# Shaping a minibinder against an HMA domain

A tryptophan sits on a strand of the target, an HMA domain-containing protein from Bacteroidota. Beside it runs a helix dotted with glycines, and just beyond it aspartates lead into a loop. A minibinder of 91 residues covers this site with two helices.

Target sequence: MKTSKFKTNAKCGGCVARIGEKLDKMIPGQQWDIDLTTPERILTVTSDEPDDKIVAAVVDAGYKAEKL

Starting binder: NNESEGERRERIRKIMRLMRQFLNNVERAKEREDKELLKEQFEDFAVEFRKLRVPEEVLNRMARVIEAGEDDVFDQVMRLIREHMRELARQ

Here is the predicted structure of the unmutated complex.
Amino acid sequence: MKTSKFKTNAKCGGCVARIGEKLDKMIPGQQWDIDLTTPERILTVTSDEPDDKIVAAVVDAGYKAEKL
Amino acid sequence: NNESEGERRERIRKIMRLMRQFLNNVERAKEREDKELLKEQFEDFAVEFRKLRVPEEVLNRMARVIEAGEDDVFDQVMRLIREHMRELARQ
Repeated sequence: MKTSKFKTNAKCGGCVARIGEKLDKMIPGQQWDIDLTTPERILTVTSDEPDDKIVAAVVDAGYKAEKL
Repeated sequence: NNESEGERRERIRKIMRLMRQFLNNVERAKEREDKELLKEQFEDFAVEFRKLRVPEEVLNRMARVIEAGEDDVFDQVMRLIREHMRELARQ
């Protein structure tokens, strides 16, 4: 299990809800958090999944993610 | 409300997740002492809470506390979030 950080273009609670739907299905019970207070909108994920699958889930929700 | 028990549990799970995210971001606004950011975060999350049928009474309490803008506003909002999460956990 590892912790990864991604810059995103999430803007609001609605973005968190949509991204969360995809992440919860892929990594149920795993921890994630989106910091909306900075321009980078950092997604932090602690899981067993490779980074490219996390990026894919964010893209599937309609957003962008760039591994930091 | 003709939602099934399964649908109700899923709706409550969604509310709990969003309340956790909102709580984390209120704490960040507190660290910055940024009351405008707190108001913006509340307004953005409240849209989602209404879609999930969080009672207006809950949202109105938070709105009144934020409008009053007292020095401990961040702690007051976090307390209201935690109170509602505890109420939901009993359901």

All structures and binding effects described here come from computation, and none has been measured. Each round compares a variant with the reference, the best design so far, and every mutation is in the binder.

## Round 1: asparagine 24 to lysine, arginine 32 to tyrosine

What happens when the binder's first helix takes lysine at 24 and tyrosine at 32?

Result: Predicted affinity is essentially unchanged, and the start remains the reference. Lys24 rests against the target's Asp33 without the hydrogen bond that Asn24 makes. Tyr32 only grazes the target's Thr37 and Thr38, where Arg32 lies against Thr37. The binder's Gln21 also gains contact with Asp33, so small losses and gains may cancel.

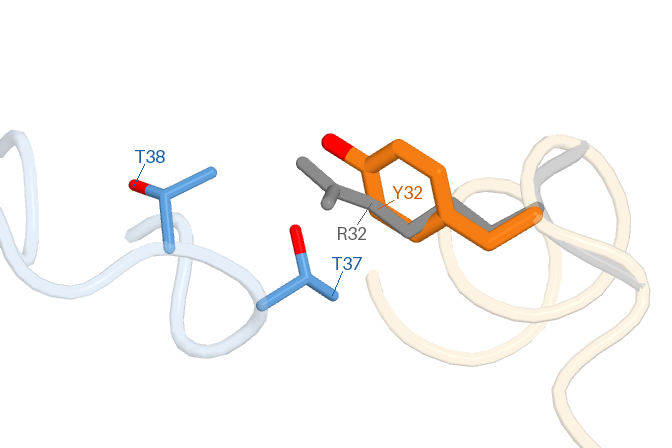
Arginine 32 to tyrosine, with the old side chain gray, the new one orange and the target's Thr37 and Thr38 blue. Here and below, any dashes link polar atoms that lie close in one sampled model; the text counts only contacts that most of the models share.

## Round 2: glutamine 21 to tyrosine, glutamine 41 to valine

How does the binder fare with tyrosine at 21 and, on its second helix, valine at 41?

Result: Computed binding goes down sharply, and no reliable complex emerges. In the reference, Gln21 touches the target's Val16 and Trp32 and hydrogen-bonds to the backbone of Trp32 and Ile34, while Gln41 meets the target's Leu36. Either mutation could be responsible.

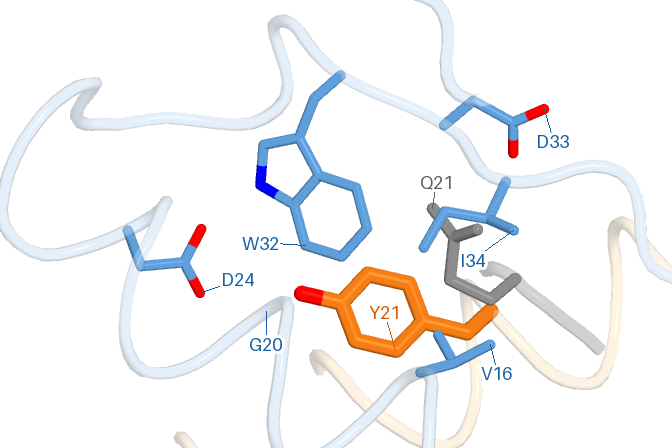
Glutamine 21 to tyrosine, near the target's Val16, Trp32 and Ile34.

## Round 3: glutamine 21 to phenylalanine

What does phenylalanine at 21 do on its own?

Result: It is predicted to weaken binding greatly, leaving the binder's placement uncertain. Phenylalanine cannot make glutamine's hydrogen bonds to the target's strand, and its ring may be too large for the space beside Val16 and Trp32. Crowding would fit the tyrosine variant too.

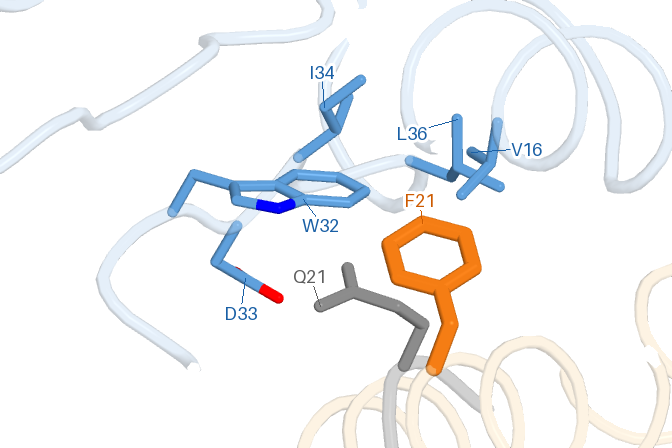
Glutamine 21 to phenylalanine, with the target's Val16, Trp32 and Ile34.

## Round 4: arginine 28 to histidine

Farther along the first helix, what follows from histidine at 28?

Result: Predicted affinity falls. Arg28 forms salt bridges with the target's Asp33 and Asp35. His28 still lies against Asp35 and Thr37 and hydrogen-bonds to Asp33, which the binder's Asn24 now presses against as well. The salt bridges disappear, however, probably because histidine is shorter and mostly neutral.

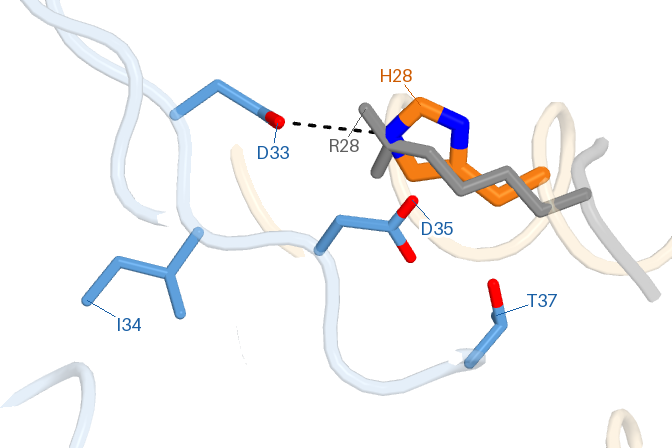
Arginine 28 to histidine, beside the target's Asp33, Asp35 and Thr37.

## Round 5: arginine 17 to tyrosine, arginine 28 to tryptophan

What if these first-helix arginines become tyrosine at 17 and tryptophan at 28?

Result: The pair is predicted to diminish binding severely, with no dependable bound structure. Arg17 normally touches the target's Trp32 and pairs with its Asp24, so both mutations remove a partner for an aspartate. Round 4 casts suspicion on position 28, but the effect of Tyr17 cannot be separated.

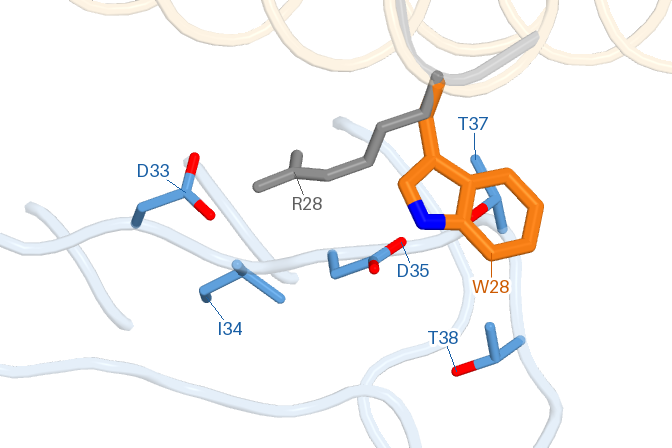
Arginine 28 to tryptophan, overlaid on the reference pose near the target's Asp33, Asp35 and Thr37.

## Round 6: arginine 28 to lysine

How does lysine, which is also positive, compare at 28?

Result: Computed binding goes down. Lys28 keeps contact with the target's Asp35 and Thr37 but forms no salt bridge. Charge alone seems insufficient: arginine's longer reach and broad guanidinium group may be what lets it span Asp33 and Asp35.

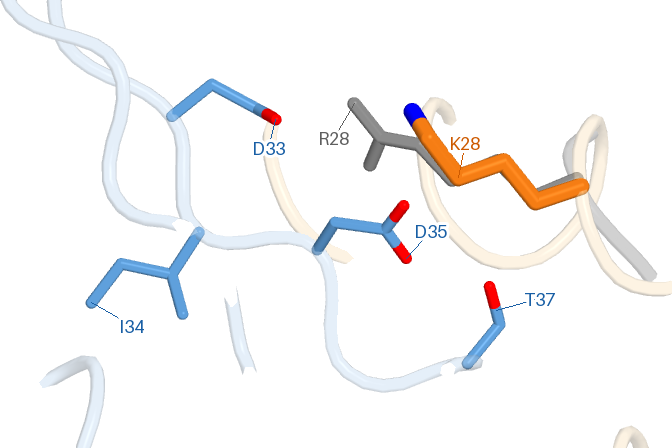
Arginine 28 to lysine, with the target's Asp33, Asp35 and Thr37.

## Round 7: arginine 17 to methionine, glutamine 21 to phenylalanine

What comes of methionine at 17 with phenylalanine at 21, a helical turn away?

Result: Predicted affinity falls steeply, and the binder cannot be placed with confidence. Neither newcomer can supply the old polar links to the target's Asp24 and strand backbone. Since Phe21 alone causes a large drop, this round says little about Met17.

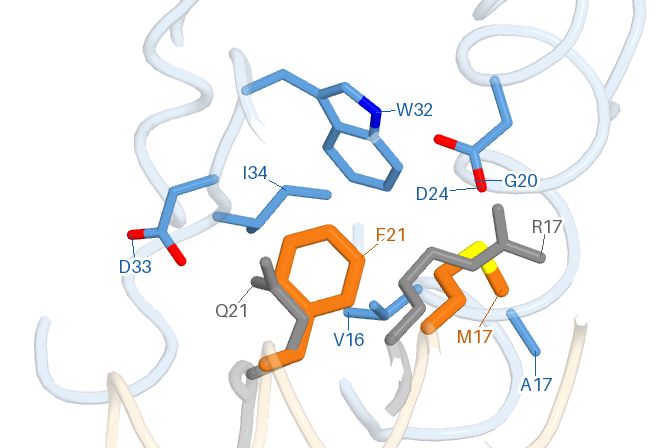
Arginine 17 to methionine and glutamine 21 to phenylalanine, around the target's Val16, Asp24 and Trp32.

## Round 8: arginine 28 to asparagine, arginine 32 to glutamine

How do neutral amides, asparagine at 28 and glutamine at 32, suit the target's loop?

Result: They are predicted to weaken binding greatly, and the modelled complex is unreliable. Both reference arginines touch the target's Thr37, and Arg28 also holds the nearby aspartates. Losing those salt bridges is a plausible cause, although Gln32 may contribute.

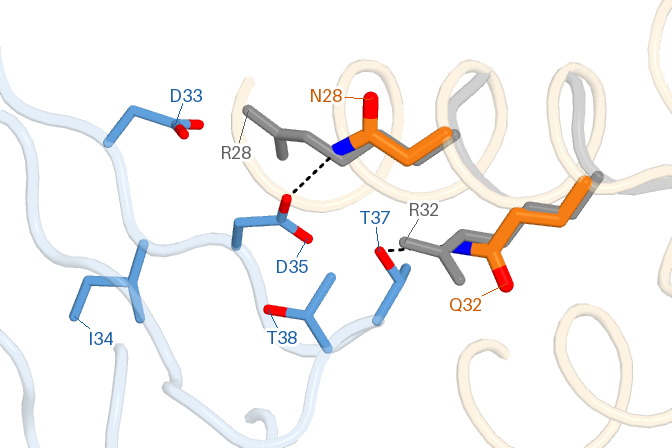
Arginine 28 to asparagine and arginine 32 to glutamine, near the target's Asp33, Asp35 and Thr37.

## Round 9: arginine 17 to methionine

What does methionine at 17 do by itself?

Result: It is predicted to boost binding greatly, and this variant becomes the reference. Met17 gives up the salt bridge to the target's Asp24, keeps Trp32 and gains Gly20. Glycine has no side chain, so it likely leaves a shallow hollow that a nonpolar group can cover. Elsewhere, the binder's Asp44 gains a hydrogen bond to the backbone of the target's Gly13. In round 7, Phe21 apparently masks this benefit.

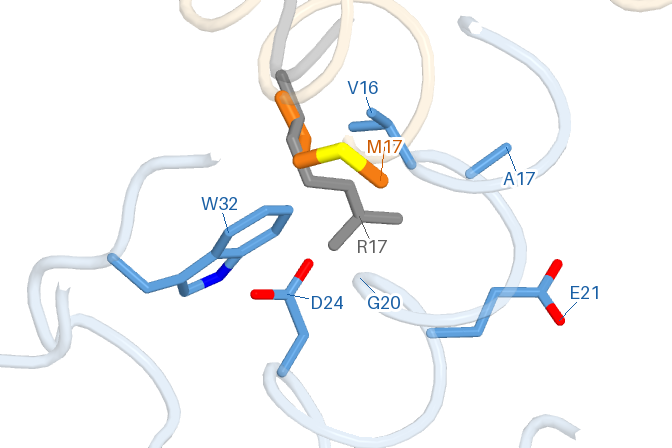
Arginine 17 to methionine, with the target's Gly20, Asp24 and Trp32.

## Round 10: lysine 14 to arginine

Earlier in the first helix, does arginine differ from lysine at 14?

Result: Computed binding holds about level, so Lys14 stays. Either residue forms a salt bridge with the target's Glu21, which suggests that either positive group serves. Arg14 fits less closely against Glu21, and the binder's Arg32 loses contact with the target's Thr37, with little net effect.

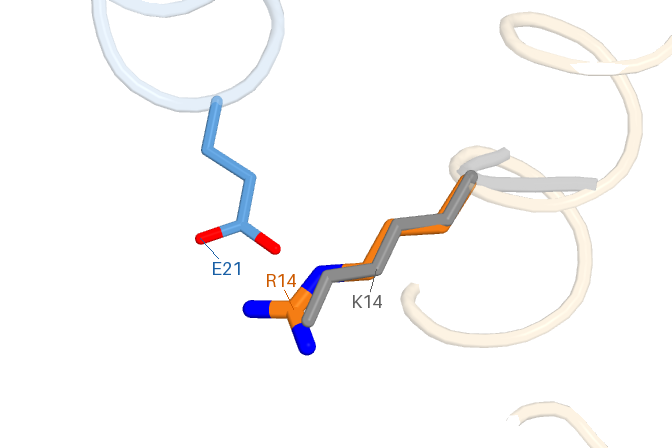
Lysine 14 to arginine, opposite the target's Glu21.

## Round 11: methionine 17 to phenylalanine, glutamine 41 to isoleucine

What happens with phenylalanine at 17 and isoleucine at 41?

Result: Predicted affinity rises, and both mutations enter the reference. Phe17 keeps methionine's contacts with the target's Gly20 and Trp32 and adds Glu21 and Asp24. Position 41 stays peripheral, brushing the target's Thr37 instead of Leu36. A flat ring covering more of the target's helix could explain the gain, but neither mutation is tested alone.

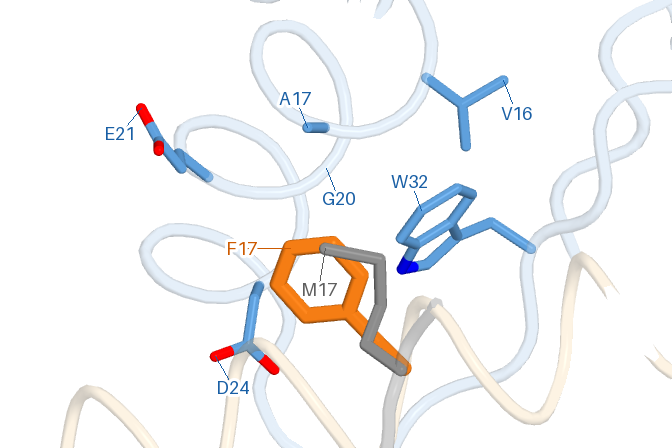
Methionine 17 to phenylalanine, with the target's Gly20, Glu21, Asp24 and Trp32.

## Round 12: glutamate 48 to valine

On the second helix, what is the effect of valine at 48?

Result: The mutation is predicted to diminish binding. Glu48 stretches across the target's Gly13, Gly14 and Ala17, whereas Val48 reaches only Gly13. The short, branched side chain probably leaves the start of that helix less well covered.

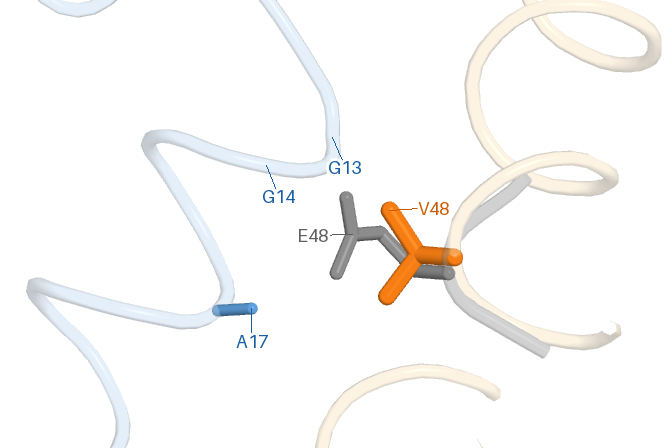
Glutamate 48 to valine, beside the target's Gly13, Gly14 and Ala17.

## Round 13: glutamine 21 to valine

How does valine fare at 21, facing the target's strand?

Result: It is predicted to strengthen binding, and Val21 joins the reference. It keeps contact with the target's Val16 and Trp32 while giving up glutamine's backbone hydrogen bonds. The binder's Arg20 now bonds to the Trp32 backbone, perhaps compensating, and its Asn24 settles against the target's Asp33. Glutamine's bonds thus appear dispensable here, which points to bulk as the likelier trouble with aromatic rings at 21.

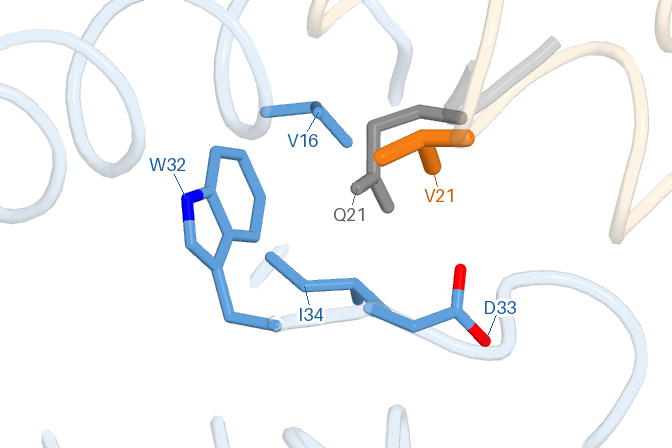
Glutamine 21 to valine, with the target's Val16, Trp32 and Ile34.

## Round 14: glutamate 48 to tyrosine

What does a larger residue, tyrosine, do at 48?

Result: Computed binding goes down. Tyr48 retains the target's Gly14 and Ala17 but loses Gly13, while the binder's Phe17 picks up Ala17. Valine and tyrosine each cover only part of glutamate's footprint, so its flexible shape, or possibly its charge, may matter.

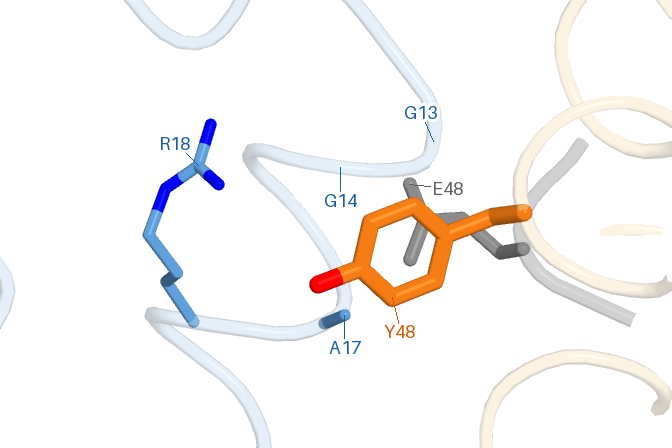
Glutamate 48 to tyrosine, near the target's Gly13, Gly14, Ala17 and Arg18.

## Round 15: leucine 18 to phenylalanine

Back on the first helix, what follows from phenylalanine at 18?

Result: Predicted affinity falls sharply. Both leucine and phenylalanine sit against the target's Val16 and Ala17, so the contacts do not explain the loss. The rigid ring may fit the space poorly.

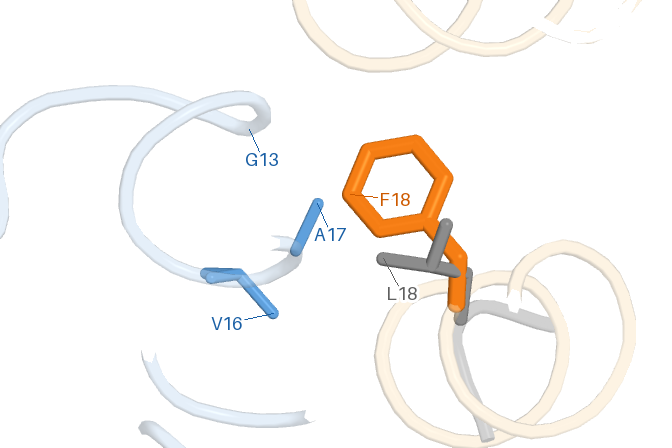
Leucine 18 to phenylalanine, with the target's Gly13, Val16 and Ala17.

## Round 16: asparagine 24 to aspartate, arginine 28 to tryptophan

What happens when aspartate at 24 accompanies tryptophan at 28?

Result: Computed binding goes far down, and no trustworthy arrangement is found. In the reference, Asn24 and Arg28 both engage the target's Asp33. The pair removes a positive charge and adds a negative one beside this acidic patch, so repulsion is plausible, though each mutation's share is unknown.

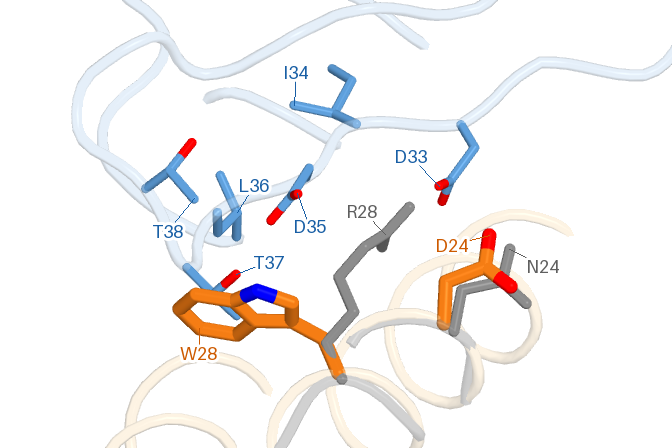
Asparagine 24 to aspartate and arginine 28 to tryptophan, overlaid on the reference pose by the target's Asp33, Asp35 and Thr37.

## The final design and what the predictions favor

The best design is the reference from round 13. It carries arginine 17 to phenylalanine, glutamine 21 to valine and glutamine 41 to isoleucine. Its interface is modelled with confidence, and its predicted binding is far stronger than that of the start.

Final binder: NNESEGERRERIRKIMFLMRVFLNNVERAKEREDKELLKEIFEDFAVEFRKLRVPEEVLNRMARVIEAGEDDVFDQVMRLIREHMRELARQ

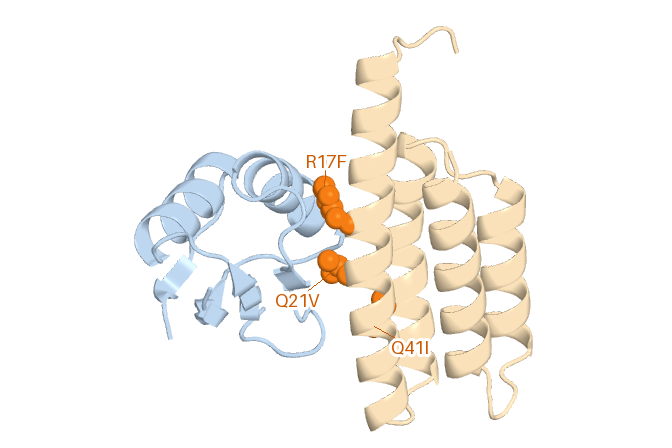
The final complex, with the target pale blue, the binder pale orange and side chains that differ from the start as orange spheres.

The predictions favor a nonpolar center on the binder's first helix, sized position by position. Methionine or phenylalanine suits 17, over the target's Gly20 and Trp32. Leucine suits 18 and compact valine suits 21, both against the target's Val16.

Around that center, the modelled interface is more polar. The binder's Arg28 spans the target's Asp33 and Asp35, while its Arg13 and Lys14 pair with the target's Asp24 and Glu21. Binder residues Arg20, Asn24, Asn25 and Arg32 hydrogen-bond along the target's strand and loop. On the second helix, Asp44, Phe45 and Glu48 cover the area around the target's Gly13. Several of these residues are never varied, so their importance is inferred from structure alone.

The predictions argue against aromatic rings at 18 or 21, valine or tyrosine at 48, and every tested replacement for arginine at 28, even lysine.